Substitutions in a Minibinder Against a Rhizobium SMI1/KNR4 Family Protein

The target is an SMI1/KNR4 family protein from Rhizobium.

Target sequence: MEAKTVWAWYKQFSHDPAAVYDRISENFLKRVDPAEIARFKDEFGPVIPEVYERFLIEIGAGRLTEDITHKTTIAYYNCFPSPSEIAEILRRETVDWLIYPEFIDDDEIPCFELHNSSVLVFKKGEDAIYFPFGVTKFADSFDEFLFKLMSDCEFYTHRD

Starting binder sequence: MTAEELIKEMQGSTVKEIKERLKELVKEYDIDELIDIADNDEELDNVTSNTALMILRKLKEEQ

Every structure and binding effect described here is computed, and none has been measured.

Q: Binder I55, in helix 4, rests against target F103. What does I55Y do?

A: The design is far less likely to bind, by the model, and has no reliable placement on the target. Tyrosine may be too bulky to sit as isoleucine does. The starting design remains the incumbent.

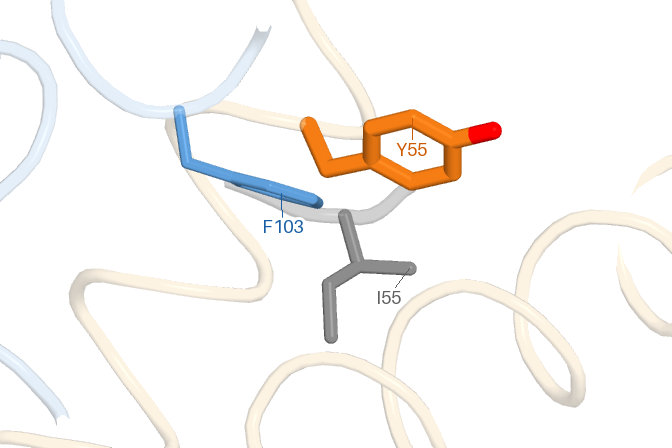
I55Y beside target F103, with the old side chain gray, the new one orange and target residues blue, as in every close-up. Only one of the repeated predictions is pictured each time, with dashes for its possible hydrogen bonds; the description keeps to bonds found in a majority of the models.

Q: Binder D45 lies in the loop before helix 4, against target T157. How does D45P fare?

A: It comes out far behind in the prediction, with no dependable bound structure, and is dropped. Proline restricts the backbone and lacks an amide hydrogen, which may disturb the entry into the helix.

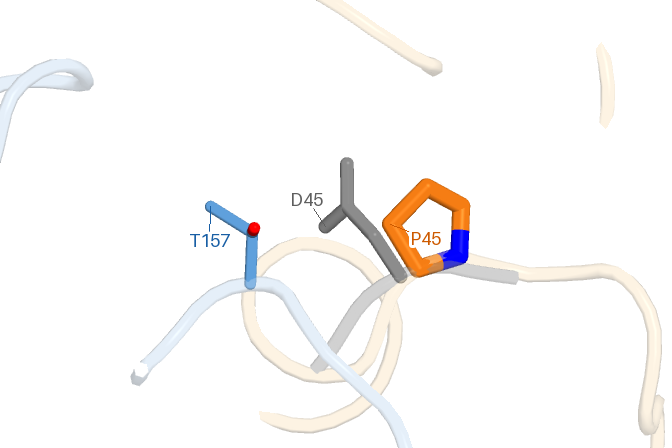
D45P with target T157.

Q: The backbone of binder loop residue L44 hydrogen-bonds to target R159, and T51 in helix 4 bonds to target N116. What follows from L44Q with T51S?

A: The pair underperforms in silico and is not kept. Both hydrogen bonds survive, so the contacts do not explain the decline.

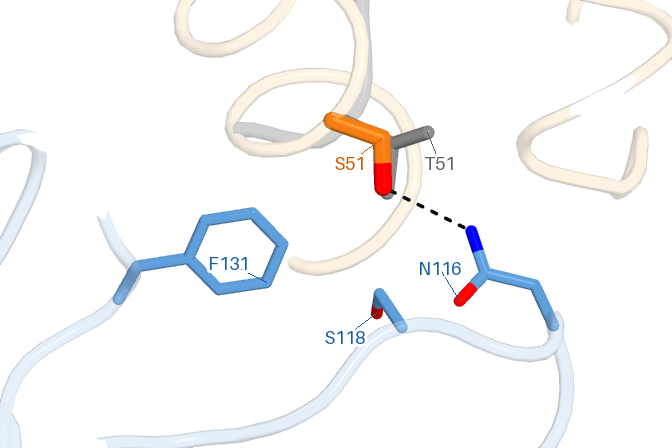
T51S with target N116, S118 and F131.

Q: In binder helix 2, K16 grazes target I99, while K19 lies against target E102 and F103, forming a salt bridge with E102. In helix 4, N50 touches target F131 and hydrogen-bonds to T136. What about K16P, K19H and N50D together?

A: This design comes out far ahead in the prediction and becomes the incumbent. P16 meets target Y100, and H19 keeps F103 but gives up the salt bridge. D50 retains F131 and the T136 bond while adding V135, and binder N46 gains a bond to the backbone of target Y156. Rings against aromatic residues and a carboxylate accepting from a hydroxyl are plausible benefits, but no single substitution can take the credit.

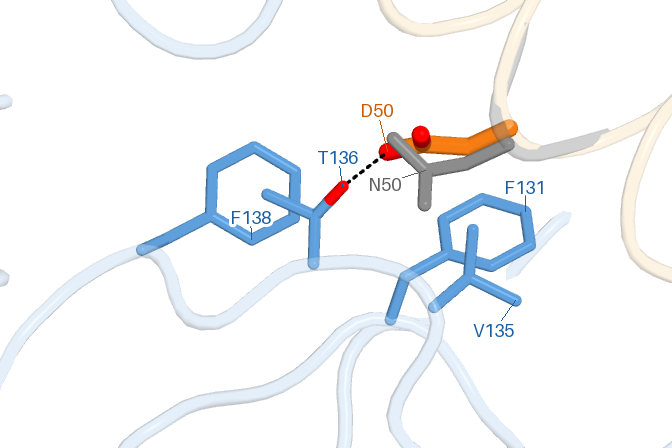
N50D with target F131, V135, T136 and F138.

Q: Binder E20, in helix 2, has no lasting target contact, whereas M54, in helix 4, nestles against target F103, F131 and F133. How does E20Q with M54L compare?

A: It is far inferior by the score and is discarded, with no trustworthy binding arrangement. Branched leucine may fit the aromatic cluster less well than flexible methionine, though E20Q could also contribute.

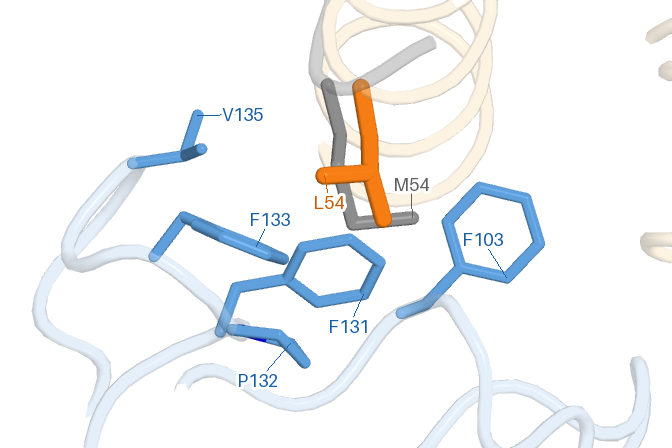
M54L with target F103, F131, P132, F133 and V135.

Q: Early in helix 4, binder N46 touches target T157 and hydrogen-bonds to the backbones of Y156 and T157. At the other end, E61 makes no regular contact. What comes of N46Q and E61R?

A: The design outperforms the incumbent in silico and replaces it. Q46 keeps the T157 contacts, trades the Y156 bond for one to T136, and reaches F138. R61 forms a salt bridge with target D105 and lies on F133. Binder R57 also engages F133 and M54 adds target P132, while binder K58 loses a bond to the backbone of target E102. Glutamine's reach and a positive charge near D105 may both help.

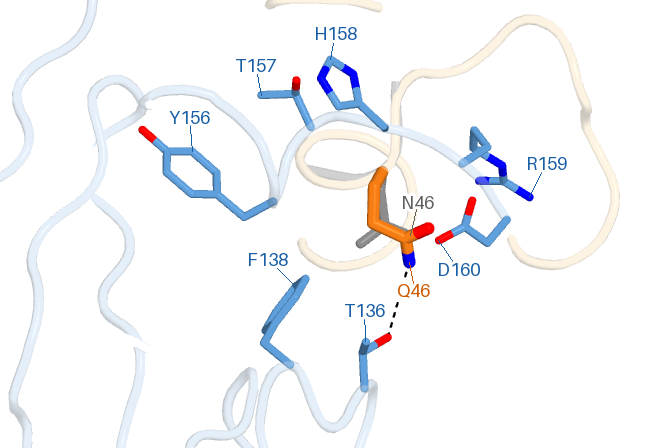
N46Q with target T136, F138 and Y156 through D160.

Q: Binder loop residue L44 now only brushes target R159. What is the effect of L44D?

A: The design is less likely to bind, by the model, so leucine stays. D44 bonds to R159 through its backbone, without a salt bridge, and binder V47 loses touch with target N116. Since L44Q was also in a losing design, leucine may help hold the loop's shape.

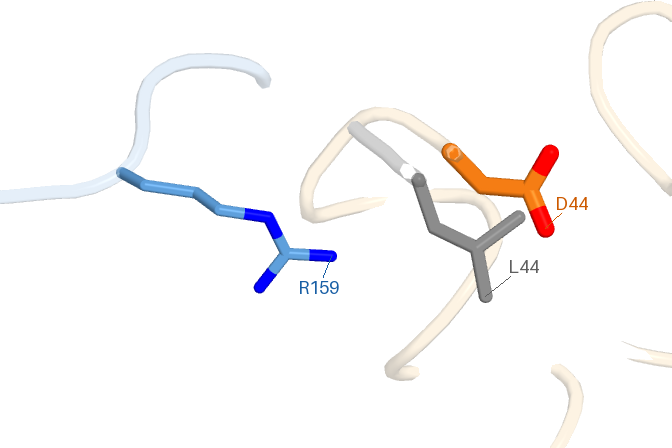
L44D with target R159.

Q: Binder D45, in the same loop, has only glancing contact with target T157 and R159. How does D45E do?

A: It is inferior by the score and is set aside. E45 settles against T157, and binder V47 and T51 gain bonds to target Y156 and S118, respectively. However, binder V15 loses packing with target N116, Q46 with F138, and V47 with L114. Together with the proline result, this suggests that short aspartate helps position helix 4.

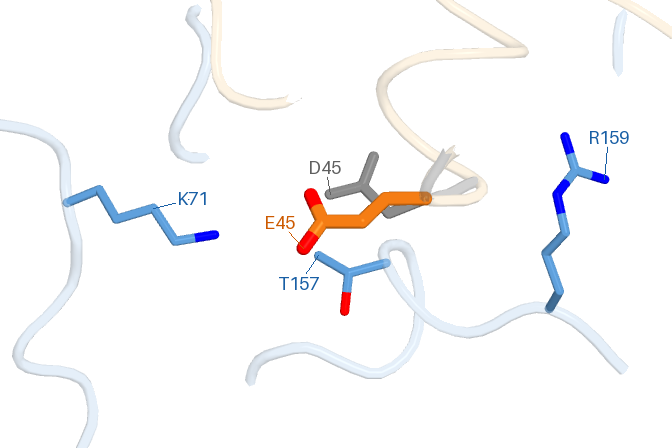
D45E with target K71, T157 and R159.

Q: Binder K8, in helix 1, makes no persistent target contact, and D39, in helix 3, bonds to target R159 through its backbone. What happens with K8D and D39K?

A: The design comes out about level in the prediction, and the incumbent stands. D8 is similarly unengaged, and K39 keeps the bond, which probably tolerates charge reversal because it uses the main chain. Elsewhere, binder Q46 gains target Y156, while V47 loses N116 and M54 loses F133.

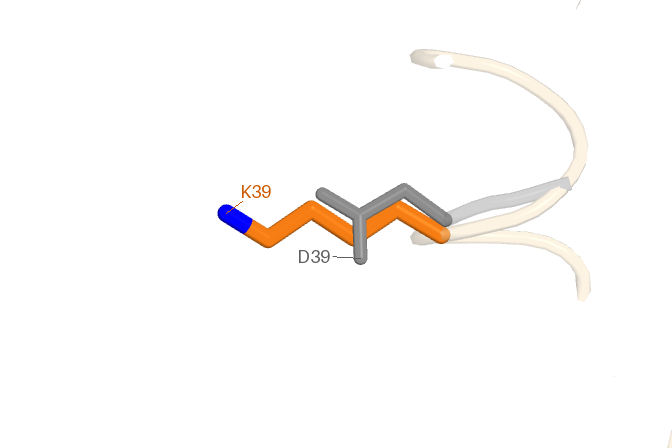
D39K, with no target residue near enough to be drawn.

Q: In helix 2, binder P16 touches target Y100 and H19 touches F103. In helix 4, L53 touches target V135. Where do P16G, H19E and L53F lead?

A: They underperform by a wide margin in silico and are not adopted. G16 hardly reaches Y100, E19 puts negative charge near target E102, and F53 stays on V135. Binder M54 loses target P132, and R57 loses F133. Charge repulsion and reduced packing are likely costs, though their shares cannot be separated.

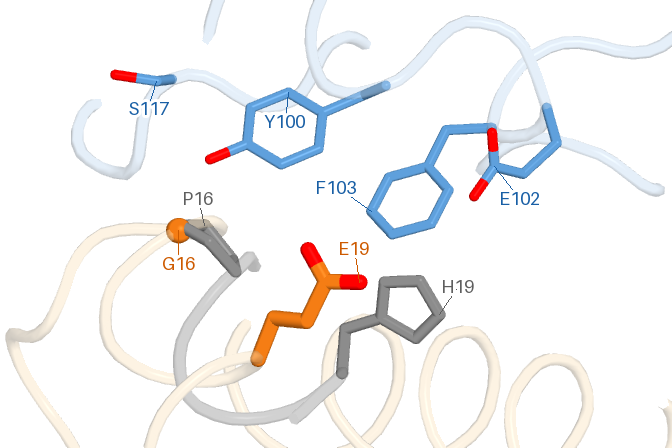
H19E and P16G with target Y100, E102, F103 and S117.

Q: Binder V15, in helix 2, fits among target Y100, F103, N116, S117 and S118, bonding backbone to backbone with N116. A38, in helix 3, skims target R159, and K58, in helix 4, lies against target E102, F103 and F133. What of V15I, A38V and K58R?

A: The design is much less likely to bind, by the model, and the incumbent holds. I15 loses S117 and N116, including the bond, and V38 has no stable contact. R58 keeps its neighbours and adds a bond to the E102 backbone. Binder Q46 loses target F138 and its T157 bond, and V47 loses N116. Isoleucine may overfill a snug site, but it is not tested alone.

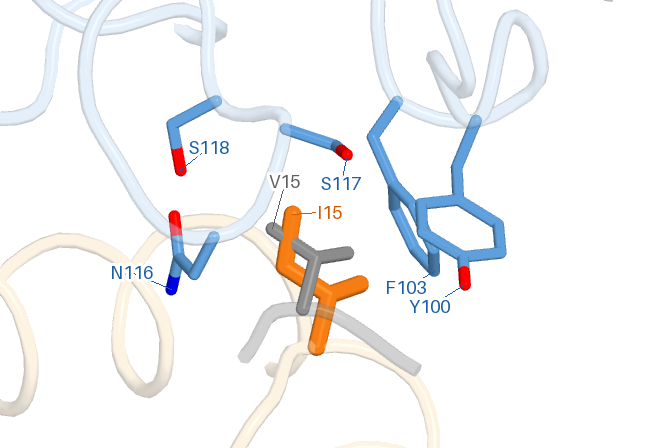
V15I with target Y100, F103, N116, S117 and S118.

Q: Binder P16 sits on target Y100. R57, in helix 4, lies along target F133 and V135 and bonds to the backbones of F133 and G134. How do P16K and R57K compare?

A: The design is about equal by the score, so neither is carried forward. K16 still touches Y100, and K57 keeps everything except the G134 bond. Lysine's long chain seems an adequate stand-in at both sites, which suggests proline was not essential to the earlier gain.

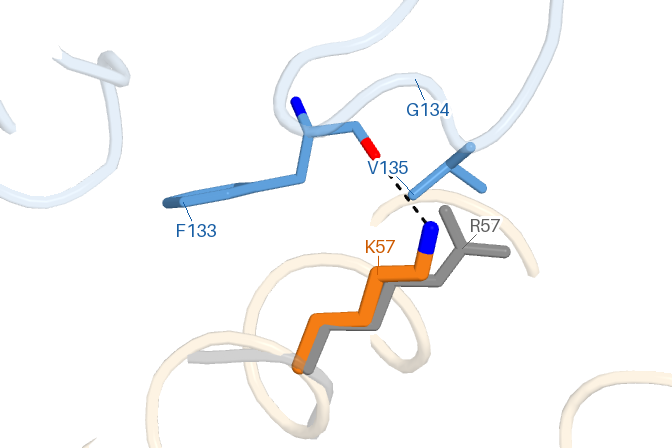
R57K with target F133, G134 and V135.

Q: Binder I55 contacts target F103, while R61 pairs with target D105 and leans on F133. What does I55Y do alongside R61D?

A: The pair comes out behind in the prediction and is left out. Neither new residue holds a target contact, and binder R57 loses its F133 packing and its bonds to F133 and G134. Binder D45, T51 and M54 gain contacts with target T157, S118 and V135, respectively, apparently without compensating. Losing the salt bridge probably hurts, though tyrosine has already fared poorly alone.

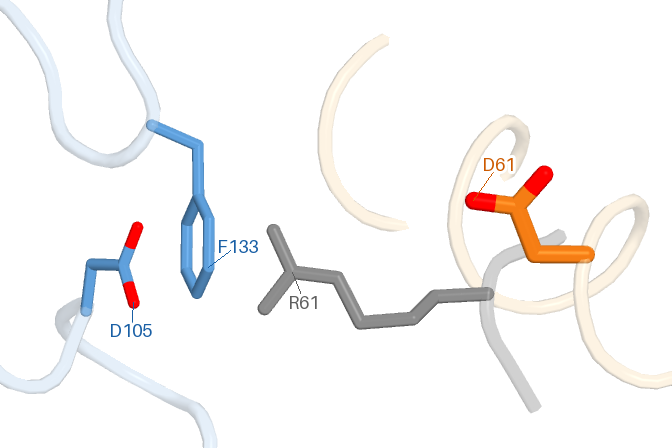
R61D with target D105 and F133.

Q: Binder L53, in helix 4, rests on target V135. What does L53I bring?

A: The design is superior by the score and becomes the incumbent. I53 touches the same valine, so the contacts offer no clear explanation. Branching nearer the backbone may give a closer fit.

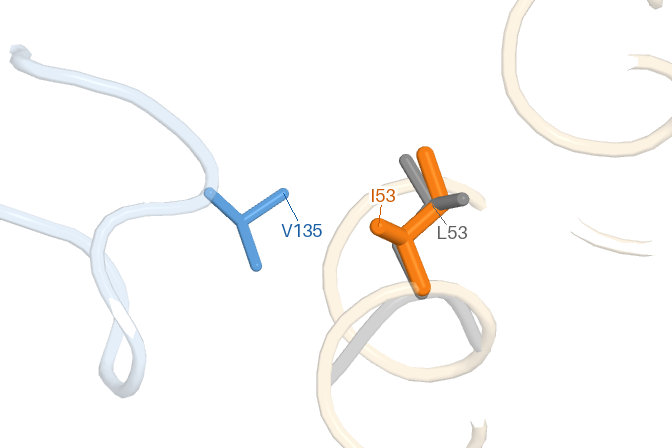
L53I with target V135.

Q: Binder Q46 hydrogen-bonds to target T136 and the T157 backbone, and lies against F138 and T157. How does Q46S perform?

A: It underperforms in silico, and glutamine is retained. S46 still touches T157 and bonds to the backbones of T157, H158 and R159, but loses T136 and F138. Reaching those two residues seems more valuable than extra backbone bonds.

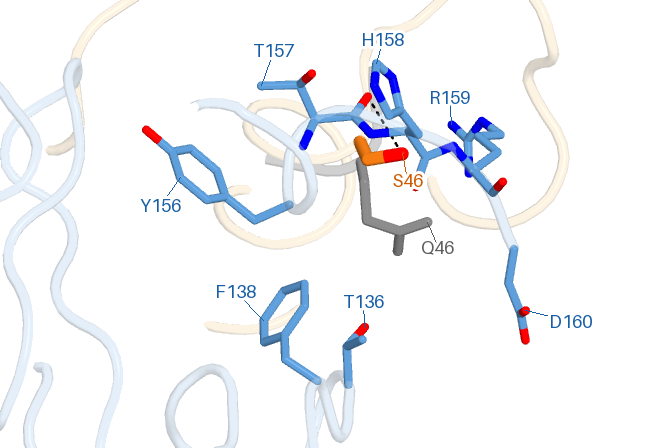
Q46S with target T136, F138 and Y156 through D160.

Q: Binder T51, in helix 4, hydrogen-bonds to target N116. What results from T51F?

A: The design falls far behind in the prediction and is not taken up. F51 meets target S118 and F131 but cannot make threonine's bond. Binder V15 loses its N116 bond and S118 contact, and V47 loses target H115. The ring probably crowds a small polar site and displaces its neighbours.

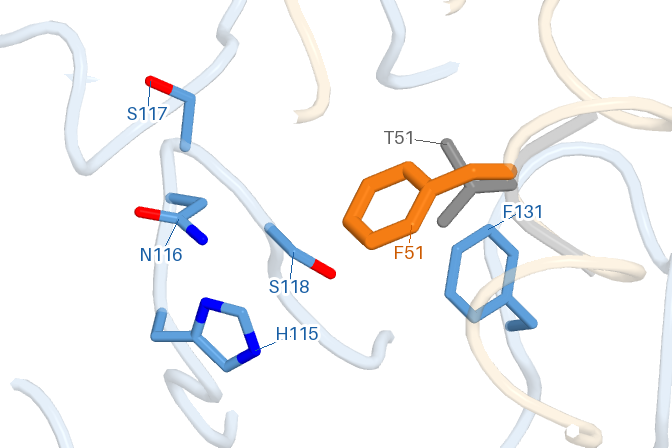
T51F with target H115, N116, S117, S118 and F131.

The best design carries K16P, K19H, N46Q, N50D, L53I and E61R. It is far more likely to bind than the start, by the model, and its interface is predicted with confidence.

Final binder sequence: MTAEELIKEMQGSTVPEIHERLKELVKEYDIDELIDIADNDEELDQVTSDTAIMILRKLKREQ

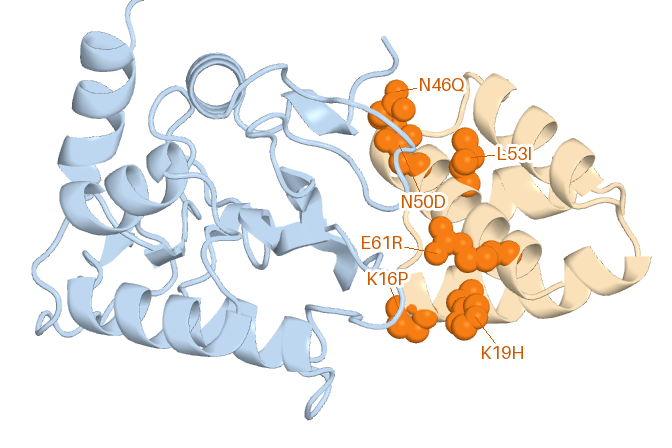
The final complex, with the target pale blue, the binder pale orange and the side chains that differ from the start as orange spheres.

Q: What does this target want from a binder?

A: The predictions favor well-fitted nonpolar side chains, mostly from helix 4: M54 against target F103, F131 and F133, I55 on F103, I53 on V135, and V47 between L114 and Y156. From helix 2, V15 lies close to target N116, with proline or lysine at 16 on Y100 and H19 on F103.

Among polar binder residues, they favor small T51 for target N116, Q46 reaching T136 and F138, and D50 bonding to T136. Long, positive side chains suit positions 57 and 61, beside target F133 and D105. Binder S49 and the backbone at 39 hold target R159, and the loop does best with L44 and D45.

They disfavor aromatic bulk at binder positions 51 and 55, proline or glutamate at 45, aspartate at 44 and serine at 46. Acidic residues at 19 or 61, isoleucine at 15 and leucine at 54 also look unfavorable, though each is seen only alongside other substitutions.